Substitutions in a minibinder against a bacterial HD/PDEase domain-containing protein

The target is a bacterial HD/PDEase domain-containing protein.

Target sequence: MSIPSREEAERLMNEAERCHPGQWADHVRYAAKAAEAIASKIPGLDPERAYILALLHDIGRRTGKSKFRHMTDGYRYLTSLGYAEAAKVCITHGFPVRDIETVNSERDCTDEDWEMARRFLETAEYDDYDRLVMLADIVSMPHGFVLIEKRLVDVALRYGTTPHTAVRWRAFMEIKDDFEVRMGCSIYTALPGAVENTFGIKL

Starting binder sequence: GLKEQIAETLRQLEDVIQQLGEAFKEYEAIKQNPALGGAEKFKNLLDNYMKQIRLFARMHKLLKRLRDLQEAYAASQ

The two are predicted to dock like this:
């Protein structure tokens, strides 16, 4: 398998957090729990694999605050350790639409890394774990789970909108709808506190 | 034309995003306000919840309209 064990993934994440402390670490830990919980309700998915991949998706932030660059930095880091499938989600999680021009973050990487990511996306085959990590990412904030709408708007307020914002949002929502069909229920049944964290009331 | 309608719909979506940002700030202000007590705090949080729900509903309408316009534009090519 081209992913680390759960124990090794936790070690890598703890090390990454020591290198660059911040809310991003809390965010990925909630994303890992979200991916695991959703996968556990879908026959044929491996909850441990989902956890590991979601935990590591932002590991490129270990080198400091970054925008686009965290995706390619994470890819290169995990590739250097032999974890090619974990490295894949470091790039794919940012692209519910498989086109580098739809990215919502500032291009703060080298031209070489931009071209590498562009070529990677041209040939990438998205599987259920790529889509699941995308979903887990967009329902997880540093202090808990939220409705997808809250996270999408929060990201847009932080980074702005582009002509691609609506198509990206539709792609994320279609991913959510697909997983809900396969679960037979709302994803929020697996995500405690999502409504409260979004609106500040208990249901 | 269709291109102009798409552009206007995107502007309306950006406006809804900004209003949601204001509503999120209002939520934090209500939550952290030591002068608000039980029933008054609950009423203000409920009012904020209703505002957010209205704005999310509008957001979904705009996304549907944008999809319809983009499909119509593609069909006209």
């Amino acid at each position: 398998m081209s992913i680390p064990s759960r124990e090794e993934a936790e070690r890598l994440m703890n090390e990454a957090e020591r290198c660059h402390p911040g809310q991003w670490a809390d965010h990925v830990r909630y994303a890992a729990k979200a991916a695991e919980a959703i996968a556990s309700k879908i026959p044929g998915l491996d909850p441990e694999r989902a956890y590991i991949l979601a935990l590591l998706h932002d590991i490129g932030r270990r080198t400091g605050k970054s925008k686009f660059r965290h995706m390619t930095d994470g890819y290169r880091y995990l590739t250097s350790l032999g974890y090619a499938e974990a490295a894949k989600v470091c790039i794919t999680h940012g692209f519910p639409v498989r086109d580098i021009e739809t990215v919502n973050s500032e291009r703060d990487c080298t031209d070489e890394d931009w071209e590498m990511a562009r070529r990677f996306l041209e040939t990438a085959e998205y599987d259920d774990y790529d889509r699941l990590v995308m979903l887990a990412d967009i329902v997880s904030m540093p202090h808990g789970f939220v409705l997808i709408e809250k996270r999408l708007v929060d990201v847009a307020l932080r980074y702005g909108t582009t002509p691609h914002t609506a198509v990206r949002w539709r792609a994320f929502m279609e991913i959510k709808d697909d997983f809900e069909v396969r679960m037979g229920c709302s994803i929020y049944t697996a995500l405690p506190g999502a409504v409260e964290n979004t609106f500040g009331i208990k249901l | 034309g269709l291109k102009e309608q798409i552009a206007e719909t995107l502007r309306q979506l950006e406006d809804v995003i900004q209003q949601l940002g204001e509503a999120f700030k209002e939520y934090e202000a209500i939550k952290q306000n030591p002068a608000l007590g039980g029933a008054e705090k609950f009423k203000n949080l409920l009012d904020n919840y209703m505002k957010q729900i209205r704005l999310f509903a509008r957001m979904h309408k705009l996304l549907k309209r944008l999809r319809d316009l983009q499909e119509a534009y593609a069909a006209s090519q």

Every structure and binding outcome here is a prediction from a modeled interface, not a measurement.

The Y49M variant is a keeper, predicted to bind the target better than the starting design. In binder helix 2, Y49 rests against target F199 and I201, and methionine touches the same pair. The contacts do not explain the gain, though a flexible, nonpolar side chain may settle more easily onto this hydrophobic patch. Y49M is carried forward.

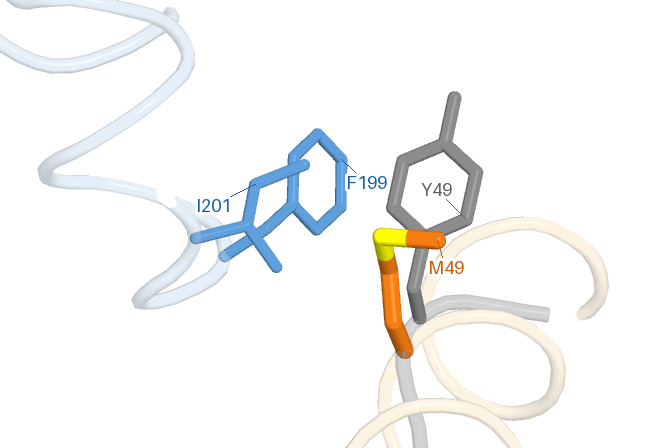
Y49M, with the old side chain in gray, the new one in orange, and target F199 and I201 in blue. Here and below, any dashes link polar atoms that lie close in one sampled model; the description keeps to bonds found in a majority of the models.

I17V is annotated as reducing predicted affinity relative to the best design so far. I17, in binder helix 1, lies against target A156, L157 and W169. Valine, one carbon smaller, loses A156. Binder L13 and L63 pick up contacts with target A166 and R170 respectively, but these apparently do not make up for the poorer filling. I17 stays.

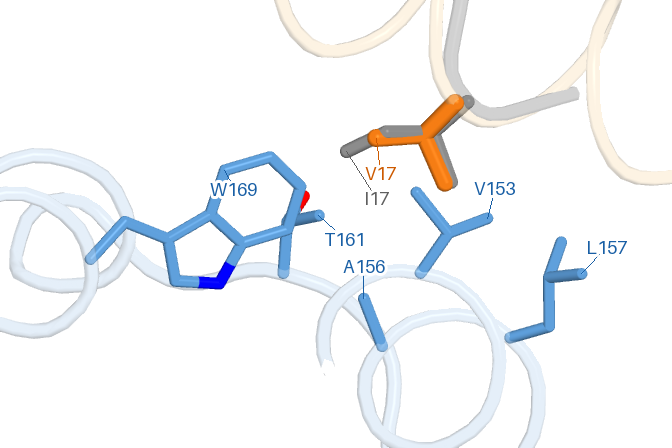
I17V beside target A156, L157 and W169.

The thing to know about L13G/F24G is that it greatly weakens the predicted interaction. In binder helix 1, L13 only grazes target A166 and W169, whereas F24 covers target K150, V153 and L157. The variant cannot be placed reliably on the target. Losing the aromatic ring is a plausible cause, but glycine also destabilizes helices, and neither substitution is tested alone. Both are discarded.

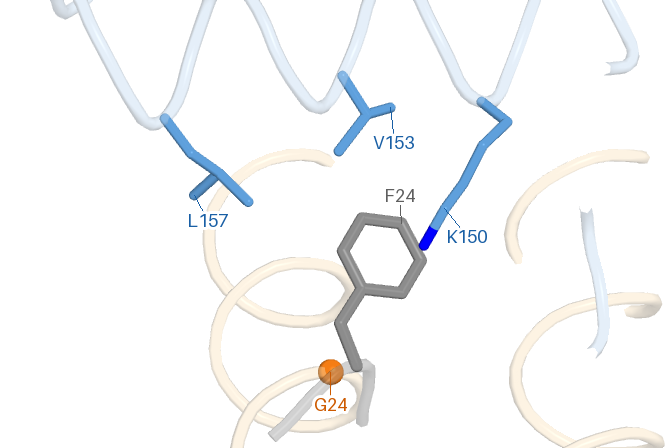
F24G beside target K150, V153 and L157.

Once H60M is made, the binder is expected to grip the target far more loosely than the best design so far does. H60, in binder helix 2, hydrogen-bonds to target E149 and sits against target M173. No dependable bound structure emerges with methionine. Its side chain cannot donate a hydrogen bond, so it may leave the target carboxylate covered but without a partner. H60 is retained.

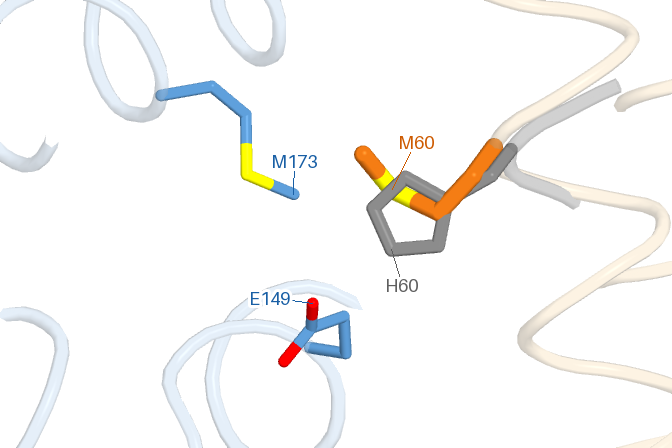
H60M beside target E149 and M173.

The L13K/L63V variant is one to drop, with much worse predicted binding. Binder L13 is peripheral, but L63 in helix 2 nestles against target A166, W169 and M173. How the variant would sit is uncertain. Valine has less reach than leucine and suits a helix less well, while lysine brings a charge near a nonpolar surface. Either or both could be responsible.

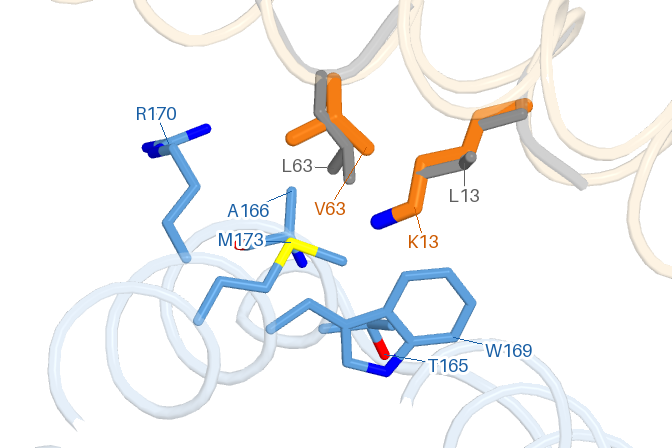
L13K/L63V laid onto the earlier design's pose, with target A166, W169 and M173.

For H60R, the predicted annotation is affinity-reducing. Arginine replaces the histidine's hydrogen bond to target E149 with a salt bridge and still touches target M173. New contacts appear elsewhere too, including a hydrogen bond from binder Y27 to the backbone of target F199. The loss is milder than with methionine, which suggests that a polar partner for E149 matters and that the compact histidine fits better than the long arginine. H60 again stays.

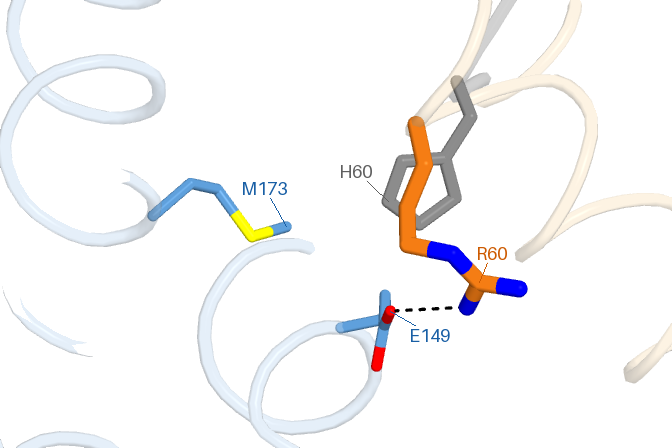
H60R beside target E149 and M173.

The point to take from F56W is that it weakens the modeled interaction. F56, in binder helix 2, contacts target E149, T198 and F199. Tryptophan keeps these and also reaches target L147 and K150. Meanwhile binder E14 loses contact with target T161, and binder R67 gains a salt bridge to target E174 but comes close to the like charge of target R170. The larger ring may shift the binder enough to cost more than it adds, so F56 is kept.

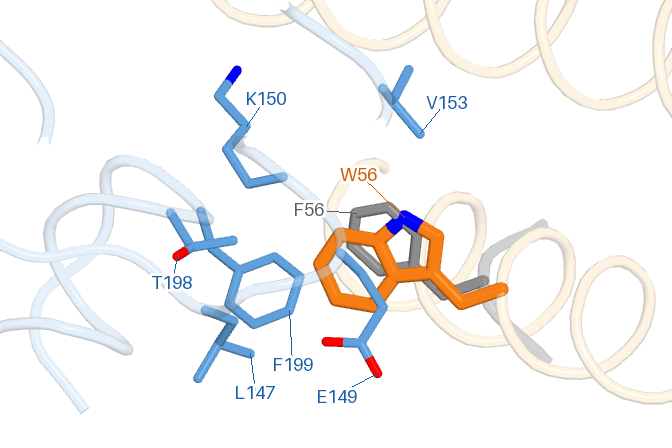
F56W among target L147, E149, K150, T198 and F199.

With I17H/Q18E in place, the predicted grip is far looser than that of the best design so far. In binder helix 1, I17 fills the surface formed by target A156, L157 and W169, while Q18 merely brushes L157. The variant has no trustworthy placement. A polar histidine probably suits this hydrophobic surface poorly, although the added charge of glutamate may contribute. Neither substitution is kept.

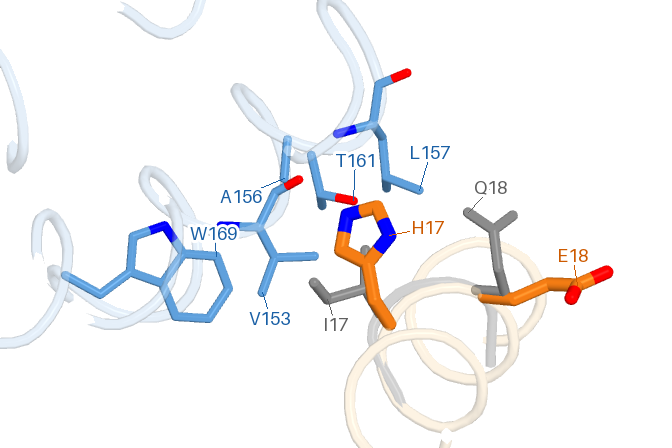
I17H/Q18E laid onto the earlier design's pose, with target A156, L157 and W169.

The I17A/F56D variant is dropped, as it is predicted to bind far worse. It removes a hydrophobic contact residue from each of binder helices 1 and 2, and no clear binding arrangement remains. Alanine trims position 17 even further than valine does. Aspartate replaces the ring that lies on target F199 and would put a negative charge near target E149. The two effects cannot be separated here.

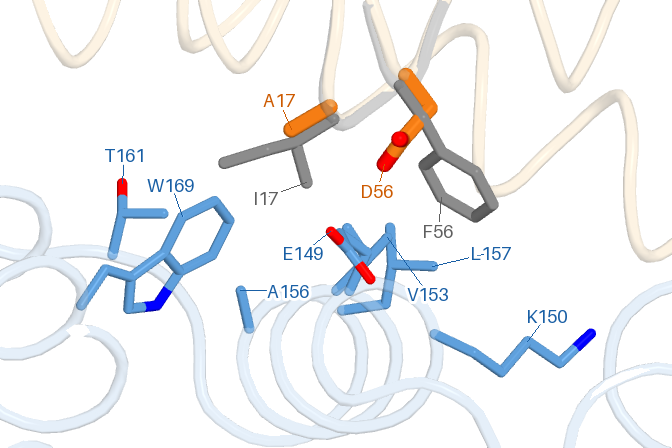
I17A/F56D laid onto the earlier design's pose, with target E149, K150, A156, L157 and W169.

M59L is annotated as strongly reducing predicted affinity. M59, in binder helix 2, touches target E149 and W169, and leucine retains only W169. Binder Y27 gains a hydrogen bond to the backbone of target F199, and binder L63 gains contact with target R170, without rescuing the design. The unbranched methionine may span a gap that leucine cannot, though so small a change in contacts hardly explains so large a loss. M59 stays.

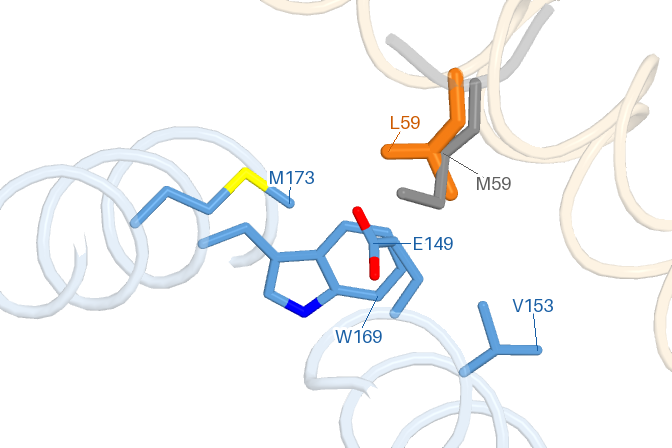
M59L beside target E149, V153, W169 and M173.

The thing to know about F24Q/L63W is that it sharply weakens the computed interaction. The variant's position on the target is unresolved, so only the old contacts offer clues. Glutamine puts a polar amide where binder F24 meets target K150, V153 and L157, and tryptophan may be too bulky for the space binder L63 occupies beside target A166, W169 and M173. Neither can be singled out, and both are set aside.

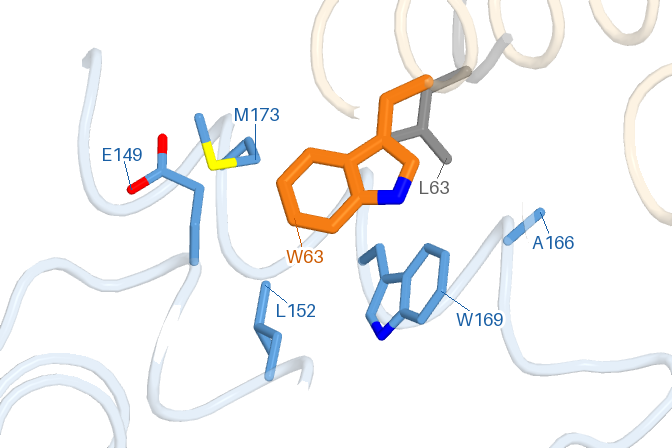
L63W beside target A166, W169 and M173.

Once L63D is made, the binder is predicted to hold the target far more loosely than the best design so far does. No reliable complex is obtained, and this time position 63 is changed alone. Aspartate would have to shed water to lie against target A166, W169 and M173, none of which can offset its charge. That likely explains the preference for leucine, which is kept.

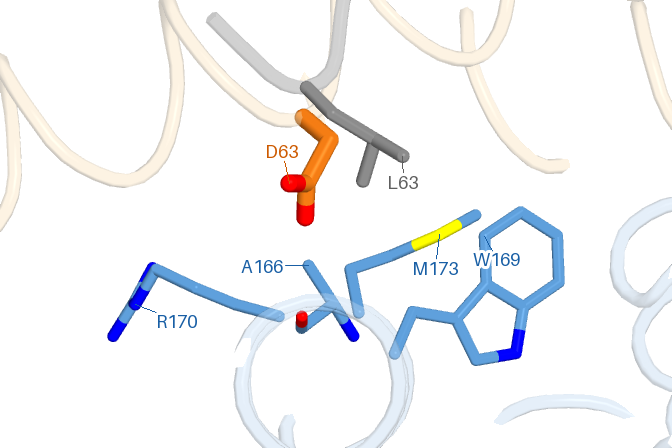
L63D beside target A166, W169, R170 and M173.

The F56S variant is rejected, with far poorer predicted binding. Its placement is uncertain, but the small, polar serine is unlikely to cover target E149, T198 and F199 as phenylalanine does. Read alongside F56W, this suggests that binder position 56 needs a sizable hydrophobic side chain, with a limit on useful bulk.

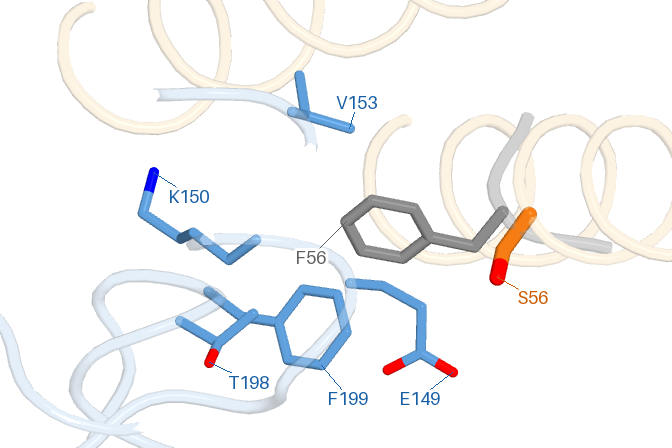
F56S beside target E149, T198 and F199.

For F56S/H60N, the annotation is a large reduction in predicted affinity. Both binder positions normally contact target E149, and the variant yields no credible bound structure. Asparagine can donate a hydrogen bond but is shorter than histidine. Since F56S alone already causes a large loss, the result says little about H60N except that it does not compensate. Neither is carried forward.

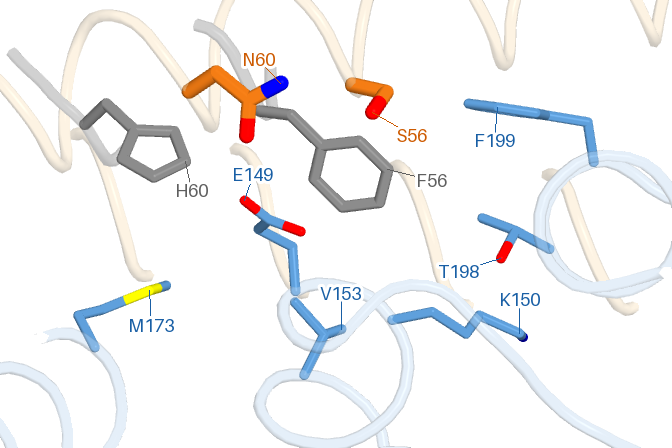
F56S/H60N beside target E149, M173, T198 and F199.

The point to take from Y27P/R67Q is that it greatly strengthens the predicted interaction. In binder helix 1, Y27 lies on target F199 and G200 and hydrogen-bonds to the G200 backbone, whereas proline simply rests against G200. Nearby contacts rearrange: binder K31 now hydrogen-bonds to that backbone, and binder F42 meets target I201 as binder M49 leaves it. Proline often bends a helix and may reposition this part of the binder against the target loop.

In binder helix 2, Q67 touches target R170 just as R67 does, but it is neutral and so may relieve repulsion between the arginines. Neither substitution is tested alone, so the gain belongs to the pair, and both are kept.

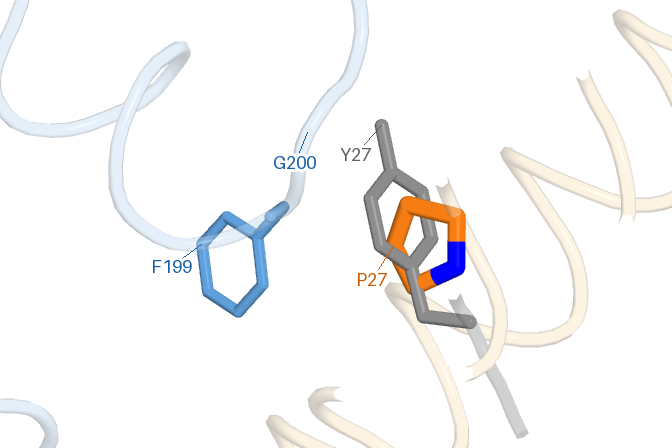
Y27P beside target F199 and G200.

The best design overall is Y27P/Y49M/R67Q, which has a confidently modeled interface and is predicted to bind far better than the starting design.

Final binder sequence: GLKEQIAETLRQLEDVIQQLGEAFKEPEAIKQNPALGGAEKFKNLLDNMMKQIRLFARMHKLLKRLQDLQEAYAASQ

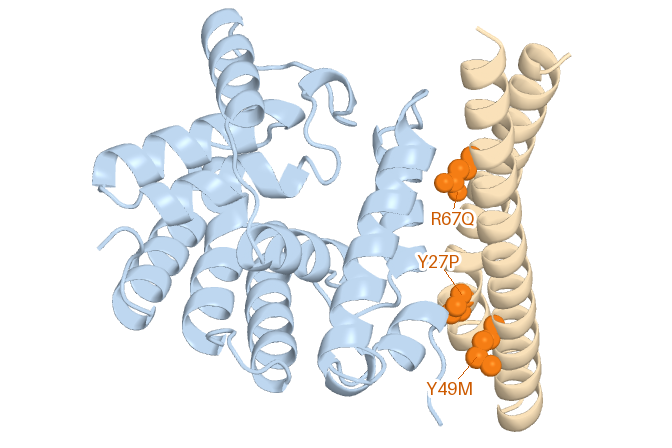
The whole final complex, with the target in pale blue, the binder in pale orange, and the side chains that differ from the start as orange spheres.

The predictions favor a binder that covers this target's nonpolar surface with closely sized hydrophobic side chains. These are isoleucine at 17 against target A156, L157 and W169, phenylalanine at 56 against target E149, T198 and F199, methionine at 59 between target E149 and W169, and leucine at 63 against target A166, W169 and M173. Binder F24 probably belongs with them, though it is only changed in pairs. Target E149 appears to want a polar partner, and histidine is the best of those tried at binder position 60.

Around this core, the predictions favor methionine at binder position 49 by target F199, and proline at 27 together with neutral glutamine at 67. They disfavor shrinking the core side chains, making the hydrophobic ones polar or charged, and swapping in leucine at 59. Nor do they reward extra contacts for their own sake, since both tryptophan at 56 and a salt-bridging arginine at 60 lower predicted affinity.